The target is RibD, a riboflavin biosynthesis protein from Bacteroidales; the sequence shown may be just one domain of it. Its site combines largely hydrophobic strands with helices and loops rich in acidic residues.

Target sequence: MRKVILYIAVSLDGYIADSEGSVEWISGQDKNVEMEDTFTPFFSGVDTVIMGKRTYDQIVTELSPDQWPYGEAMTYVLTHHSEEEGTENIRFRNMDVCQLVEELKQESGKDVWICGGAEVAQQLIANNQIDIYHLAIIPVLLGNGTRLFGATDKKIDLEMIRTKKYNGIIEVVYSRRKI

The starting design is a three-helix minibinder of 64 residues: MDVEEEAERLFQQLFKLFSKTNPKFAEYLERRYDASKKSKNEDDFRRLLKILRRIYLLFFFPAV

Modelled complex:
């Protein structure tokens, strides 16, 4: 069965961006230590990416206008304006992200990466649609900014699959706990 | 560490990361780095460093 995976960095106090929308805080404690490649093994199990339109626009206008970074994986971009034609690997959808996830889980395939942003992630968390929480906890207290976890009315119990640390970052993988 | 040294360090880390997994993206990063290096302009390195940090986040963190 396909897994819906939230793979993301978060500050110790639960933010994914500071109050200015910056992500410069996301690094290990010693800048001279080489980065750990946790992405490549994660992404090798992924064939589908879900992102919001703001994330998509930032990629194609600012960060990587000449080269789409996620290769052959199918990317669904959630937008209220789905008139744009995609590419072979990019599809625009005007729909509820929870409905999209339900449809994808009826198909055979590899895992689904919830790339972001916070609104997409929070909707899926609130509806208990995330199967795997794969977090990098950054050694910083931001105090304010964009929260990963919004207010919910129910707790979600988790089971630790694995954890490790590198350069002051704690990598943790939780699955939803079976009742 | 000055802006150029930090940009070079981050570029080398990202280039190493992508060279095996997304070679076309690694080539893209190299072109951007080479352009900044050729200009020898501190402002170009500041812009490059900002972009490299955000690209690093494409693979760990969504843009908001």
């Amino acid at each position: 069965m396909r897994k819906v995976i939230l793979y993301i960095a978060v500050s110790l106090d639960g933010y994914i961006a500071d109050s200015e929308g910056s992500v410069e805080w996301i690094s290990g404690q010693d800048k001279n230590v080489e980065m750990e490649d946790t992405f490549t093994p994660f992404f090798s199990g992924v064939d589908t990416v879900i992102m919001g339109k703001r994330t998509y626009d930032q990629i194609v206008t600012e960060l990587s206008p000449d080269q789409w970074p996620y290769g052959e994986a199918m990317t669904y971009v959630l937008t209220h304006h789905s008139e744009e034609e995609g590419t072979e690997n990019i599809r625009f959808r005007n729909m509820d992200v929870c409905q999209l996830v339900e449809e994808l889980k009826q198909e055979s395939g590899k895992d689904v990466w919830i790339c972001g942003g916070a609104e997409v992630a929070q909707q899926l968390i609130a509806n208990n649609q995330i199967d795997i929480y794969h977090l990098a906890i950054i050694p910083v207290l931001l105090g304010n900014g964009t929260r990963l976890f919004g207010a919910t009315d129910k707790k979600i119990d988790l089971e630790m699959i694995r954890t490790k640390k590198y350069n002051g970052i704690i990598e943790v993988v939780y699955s939803r706990r079976k009742i | 560490m000055d802006v150029e040294e930090e940009a070079e360090r981050l570029f080398q880390q990202l280039f190493k990361l992508f060279s095996k997994t997304n070679p076309k993206f690694a080539e893209y990063l190299e072109r951007r780095y080479d352009a900044s290096k050729k200009s020898k302009n501190e402002d170009d390195f500041r812009r490059l460093l900002k972009i490299l940090r955000r690209i690093y986040l494409l693979f760990f963190f969504p843009a908001v």

All structures and binding outcomes here come from computation, not measurement. Each round makes swaps in the binder, starting from the incumbent, the best design so far.

Round 1. Binder Gln13 rests against target Met35, and binder Phe59 against target Phe39 and Pro69. What does Gln13Tyr/Phe59Val do?

Result: Predicted binding is about the same, so the incumbent stays. The tyrosine only grazes the target's Met35 loop, while the valine keeps Phe39. Binder Leu58 picks up Pro69, perhaps compensating.

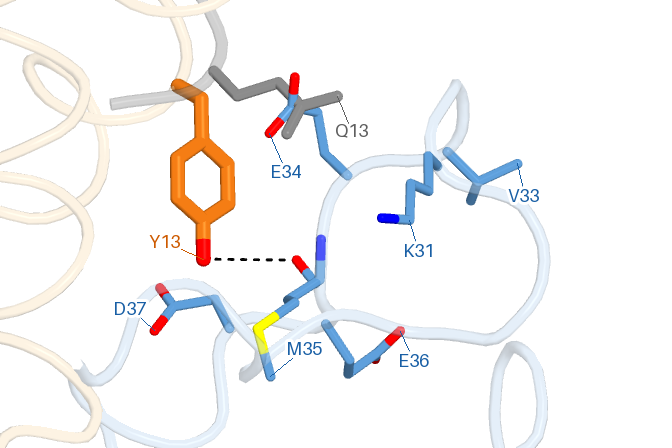
Gln13Tyr near target Glu34 and Met35, with the old side chain gray, the new one orange and target residues blue. Dashes in these pictures mark polar contacts in a single prediction; only those that persist from model to model count as bonds in the text.

Round 2. What if Phe59Met alone replaces the ring lying on target Phe39 and Pro69?

Result: Little change is expected, and the swap is dropped. Methionine merely brushes target Phe39 and nearby aromatics, suggesting that the ring's packing is dispensable here.

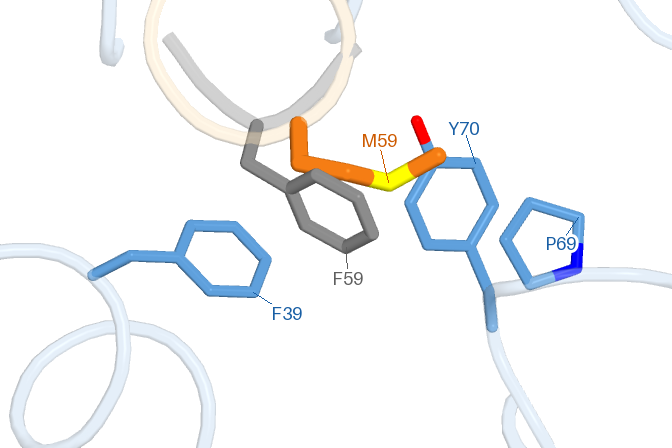
Phe59Met beside target Phe39, Pro69 and Tyr70.

Round 3. Binder Glu30 has no steady partner, Leu58 contacts target Ile59, Leu63 and Tyr70, and binder Pro62 skims target Ile8. How does Glu30Lys/Leu58Met/Pro62Gly fare?

Result: It is a comparable predicted binder and is not kept. The lysine stays unengaged, the glycine makes only glancing contacts, and the methionine retains the packing but loses a backbone hydrogen bond to Tyr70.

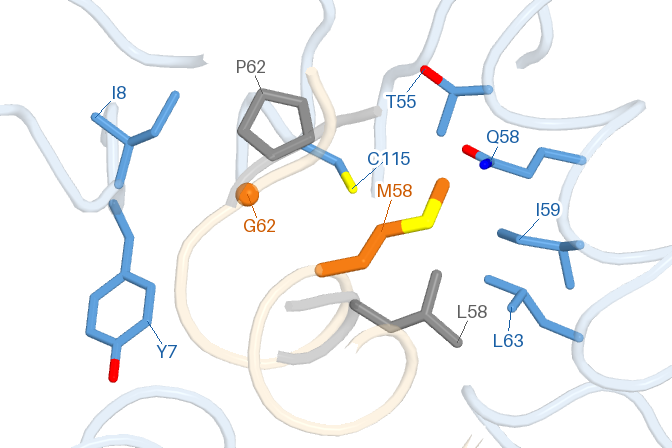
Leu58Met/Pro62Gly among target Tyr7, Ile59, Leu63 and Cys115.

Round 4. Binder Phe61 leans on target Ile26. Does the hydroxyl added by Phe61Tyr matter?

Result: The prediction hardly moves, and phenylalanine stays. The tyrosine sits loosely by target Ile8 and Ile26, gaining no hydrogen bond.

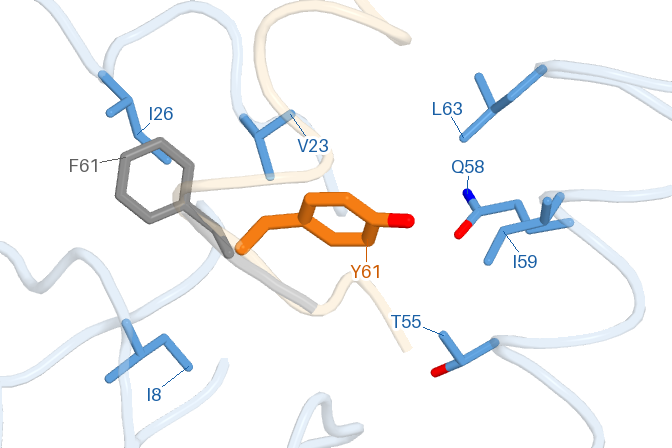
Phe61Tyr near target Ile8, Val23 and Ile26.

Round 5. Phe25, in the binder's second helix, covers target Ser64, Gln67 and Pro69. What follows from Phe25Met?

Result: This is a better predicted binder and becomes the incumbent. Methionine keeps only Ser64, but the binder shifts, and its Tyr28 reaches target Pro65 and the backbone of Glu62. A slimmer, flexible side chain may let the helix settle more favorably.

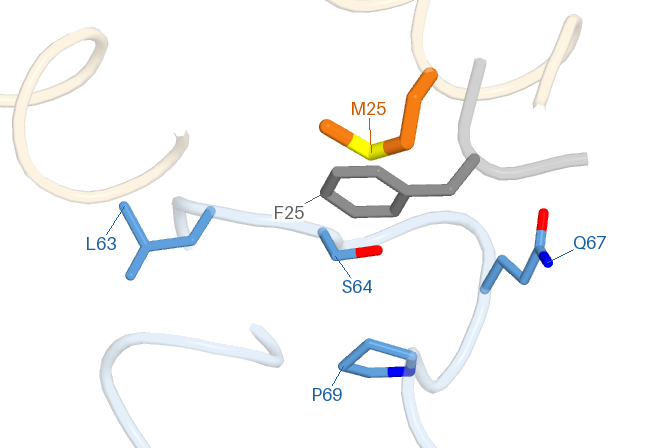
Phe25Met facing target Ser64, Gln67 and Pro69.

Round 6. Binder Arg54 touches target Val23 and Leu63. Binder Phe60 lies on target Asp37, its backbone bonded to Thr38 and Phe39, and binder Pro62 now meets the target's Tyr7 strand. What about Arg54Lys/Phe60Gln/Pro62Gly?

Result: Together the swaps are expected to help, and all carry forward. The lysine hydrogen-bonds to target Gln58, and the glutamine to target Tyr7, Glu36 and Thr38, while the glycine grazes target Trp113 and Cys115. Glutamine plausibly suits this polar patch better than phenylalanine, though no swap is isolated.

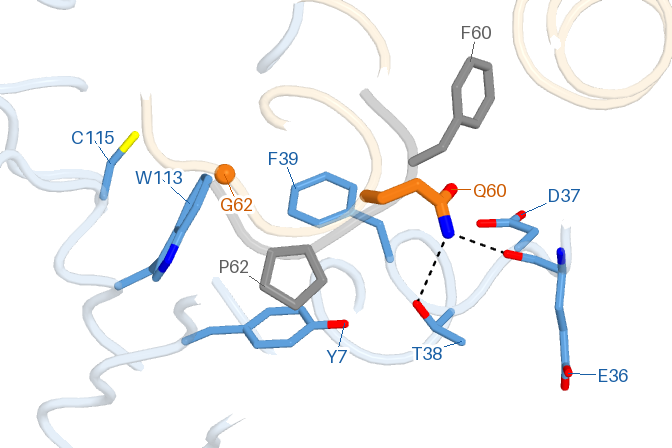
Phe60Gln/Pro62Gly with target Tyr7, Glu36, Thr38 and Cys115.

Round 7. Binder Leu14 sits against target Met35, while binder Lys54 and Gln60 hold those hydrogen bonds. Where does Leu14Gln/Lys54Arg/Gln60Arg lead?

Result: The variant is a poorer predicted binder and is discarded. Gln14 still touches Met35, but Arg54 trades target Gln58 for the Gly21 backbone, and Arg60 abandons its three partners for target Tyr166. Losing that network, or placing a polar group against methionine, could be responsible.

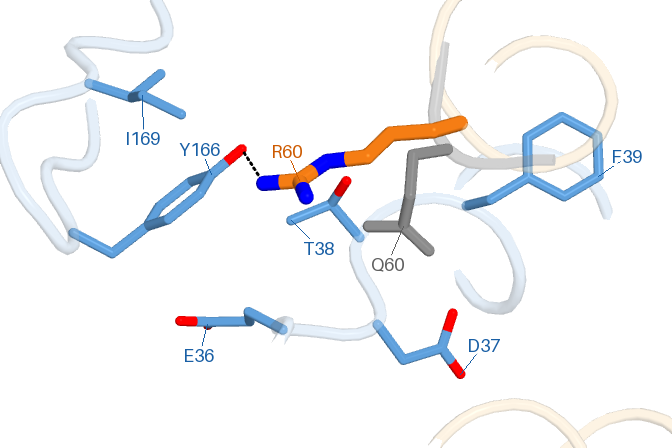
Gln60Arg with target Glu36, Thr38 and Tyr166.

Round 8. Binder Arg31 forms a salt bridge with target Asp66, and binder Ile51 touches target Glu62. Binder Phe61 now nestles among target Tyr7, Ala9, Ile26 and Ala136. What does Arg31Tyr/Ile51Tyr/Phe61Tyr bring?

Result: It is expected to hurt badly, so the incumbent stands. Tyr51 and Tyr61 hydrogen-bond to target Leu63 and Tyr166 respectively, but the Asp66 bridge disappears, as do first-helix bonds to target Lys31. Those losses may outweigh the gains; Phe61Tyr alone was neutral before the binder shifted.

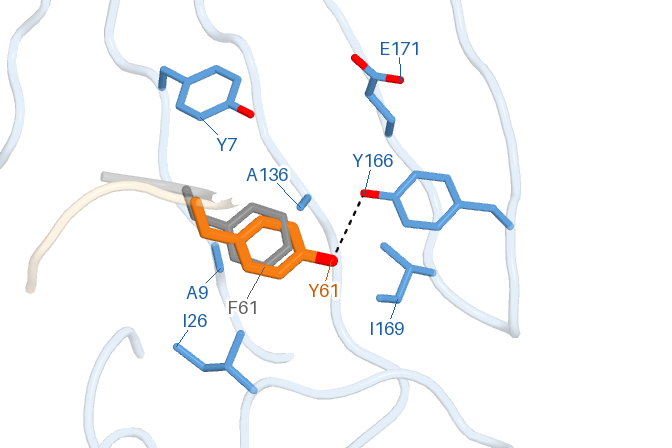
Phe61Tyr among target Ala9, Ile26, Ala136 and Tyr166.

Round 9. Binder Lys20 has no lasting contact, and Leu57 lies against target Val23 and Ile26. How does Lys20Arg/Leu57Ala compare?

Result: A better predicted binder emerges and takes over. Arg20 forms a salt bridge with target Glu34, while Ala57 still reaches both hydrophobic partners. The added charge pair is a plausible cause, although the smaller side chain could also contribute.

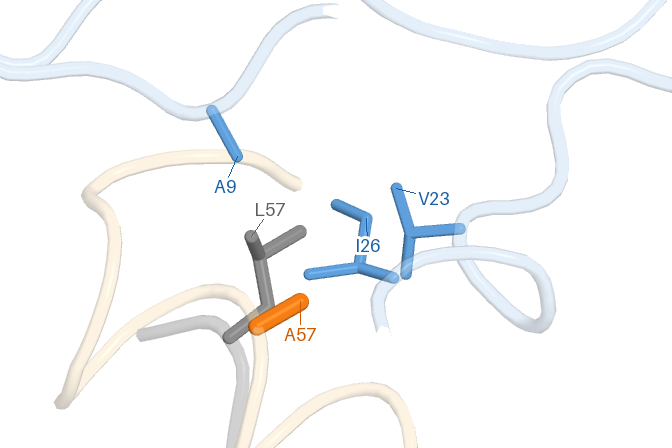
Leu57Ala beside target Ala9, Val23 and Ile26.

Round 10. In the binder's third helix, Ile55 meets target Leu63, and Leu58 meets target Ile59. What happens with Ile55Leu/Leu58Met?

Result: The pair makes a far poorer predicted binder and is rejected. Both residues keep their partners, so local contacts do not explain the drop. Altered shape may disturb the fit elsewhere, as binder Leu17 leaves target Met35 and binder Tyr28 loses its bond to target Glu62.

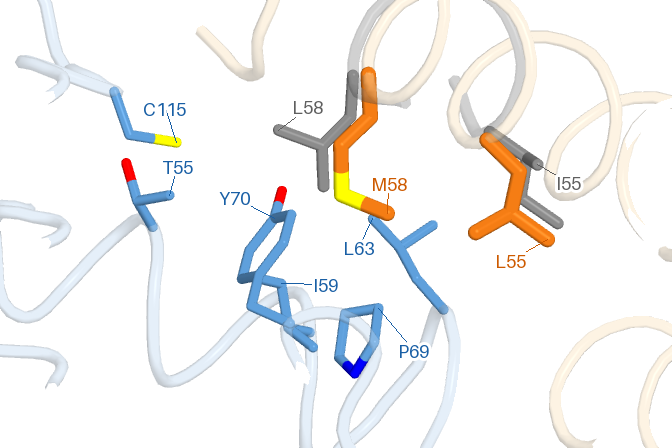
Ile55Leu/Leu58Met against target Ile59 and Leu63.

Round 11. Binder Met25 touches target Ser64, and the backbone of binder Gln60 bonds to target Tyr7 and Thr38. What is the effect of Met25Trp/Gln60Ala?

Result: These swaps are expected to hurt greatly, and neither is kept. Tryptophan hydrogen-bonds to Ser64 and spreads over target Gln67 and Pro69, while alanine loses Thr38. Renewed bulk at position 25 may undo the earlier gain, but either swap could be at fault.

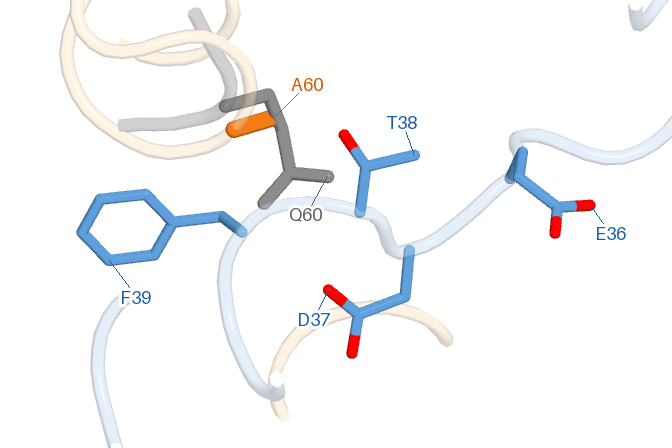
Gln60Ala near target Glu36, Asp37 and Thr38.

Round 12. Binder Asn41 makes no steady contact, Arg53 forms a salt bridge with target Glu24, and binder Ile55 rests on target Leu63. How does Asn41Asp/Arg53Lys/Ile55Leu do?

Result: It is a much poorer predicted binder, leaving the incumbent in place. Asp41 stays unengaged, Lys53 touches Glu24 without the bridge, and Leu55 keeps Leu63. Suspicion falls on Ile55Leu, shared with round 10, where binder Leu17 likewise lost target Met35.

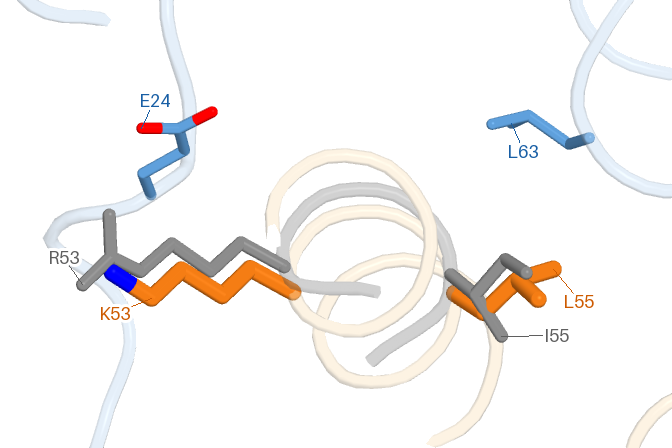
Arg53Lys/Ile55Leu with target Glu24 and Leu63.

Round 13. Binder Gly62 hovers near target Tyr7, Ile8, Trp113 and Cys115. What comes of adding a side chain with Gly62Val?

Result: This swap alone is expected to hurt severely, so glycine stays. Valine packs against Cys115, but binder Gln60 loses its bond to target Thr38, and binder Ala57 leaves target Ile26. A branched residue probably crowds this spot or restricts the backbone.

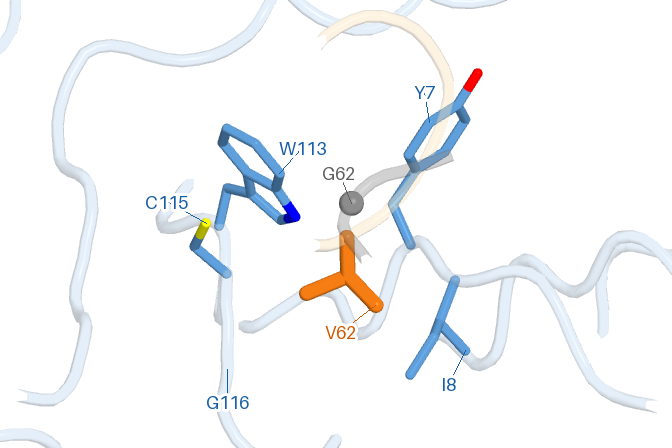
Gly62Val among target Tyr7, Ile8, Trp113 and Cys115.

Round 14. Binder Asp2 and Leu29 have no stable target partners, while Ile51 touches target Glu62. What does Asp2Ser/Leu29Val/Ile51Val change?

Result: The design is a better predicted binder and replaces the incumbent. Val51 keeps Glu62 and the other two remain unengaged, so their own contacts offer no explanation. Subtle repacking may matter, since binder Lys16, Leu58 and Phe59 gain target Glu34, Leu63 and Ser64 respectively.

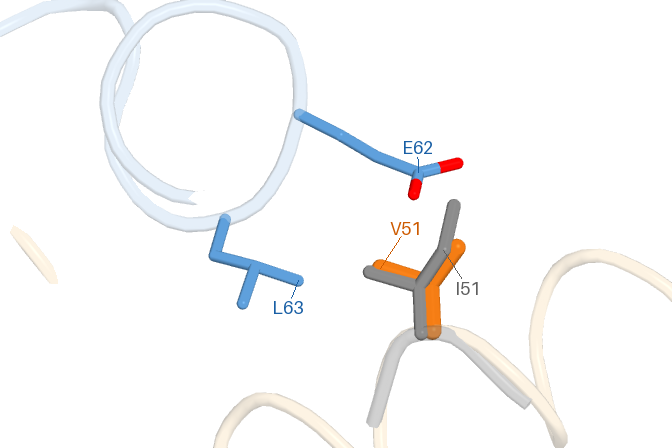
Ile51Val beside target Glu62 and Leu63.

Round 15. Binder Glu30 still lacks a partner, and Arg53 pairs with target Glu24 while lying near the like charge of target Lys31. Does Glu30Lys/Arg53Lys make a difference?

Result: Predicted binding is essentially unchanged, and the incumbent remains. Lys30 finds no partner, and Lys53 touches Glu24 without a salt bridge. That bridge therefore seems dispensable, which strengthens the case against Ile55Leu in round 12.

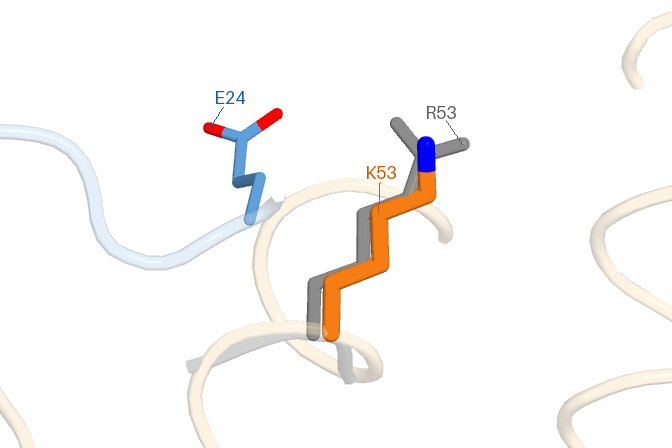
Arg53Lys next to target Glu24.

The best design comes from round 14 and is a far better predicted binder than the start. It carries Asp2Ser/Lys20Arg/Phe25Met/Leu29Val/Ile51Val/Arg54Lys/Leu57Ala/Phe60Gln/Pro62Gly.

Final sequence: MSVEEEAERLFQQLFKLFSRTNPKMAEYVERRYDASKKSKNEDDFRRLLKVLRKIYALFQFGAV

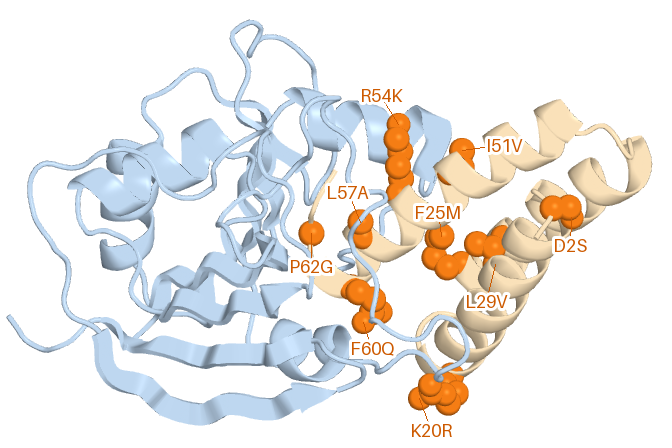
The final complex, with the target pale blue, the binder pale orange and side chains that differ from the start as orange spheres.

The predictions favor a hydrophobic face on the binder's third helix: Ile55 and Leu58 on the target's Ile59 and Leu63 patch, Ala57 on target Val23, and Phe61 among target Ala9, Ile26 and Ala136. On the first helix, binder Leu14 and Leu17 cover target Met35 while binder Gln13 bonds to that loop's backbone. Positive side chains meet the acidic rim, with binder Lys16 and Arg20 at target Glu34 and binder Arg31 at target Asp66.

Single swaps give the clearest predicted preferences: methionine over phenylalanine at binder position 25, and glycine over valine at 62. Grouped swaps suggest, less firmly, valine at 51, lysine at 54 and glutamine at 60, while positions 30, 53 and 59 appear tolerant. Besides valine at 62, the predictions argue against leucine at 55 and against combinations that put tryptophan at 25, replace Gln60 or sacrifice the bridge to target Asp66.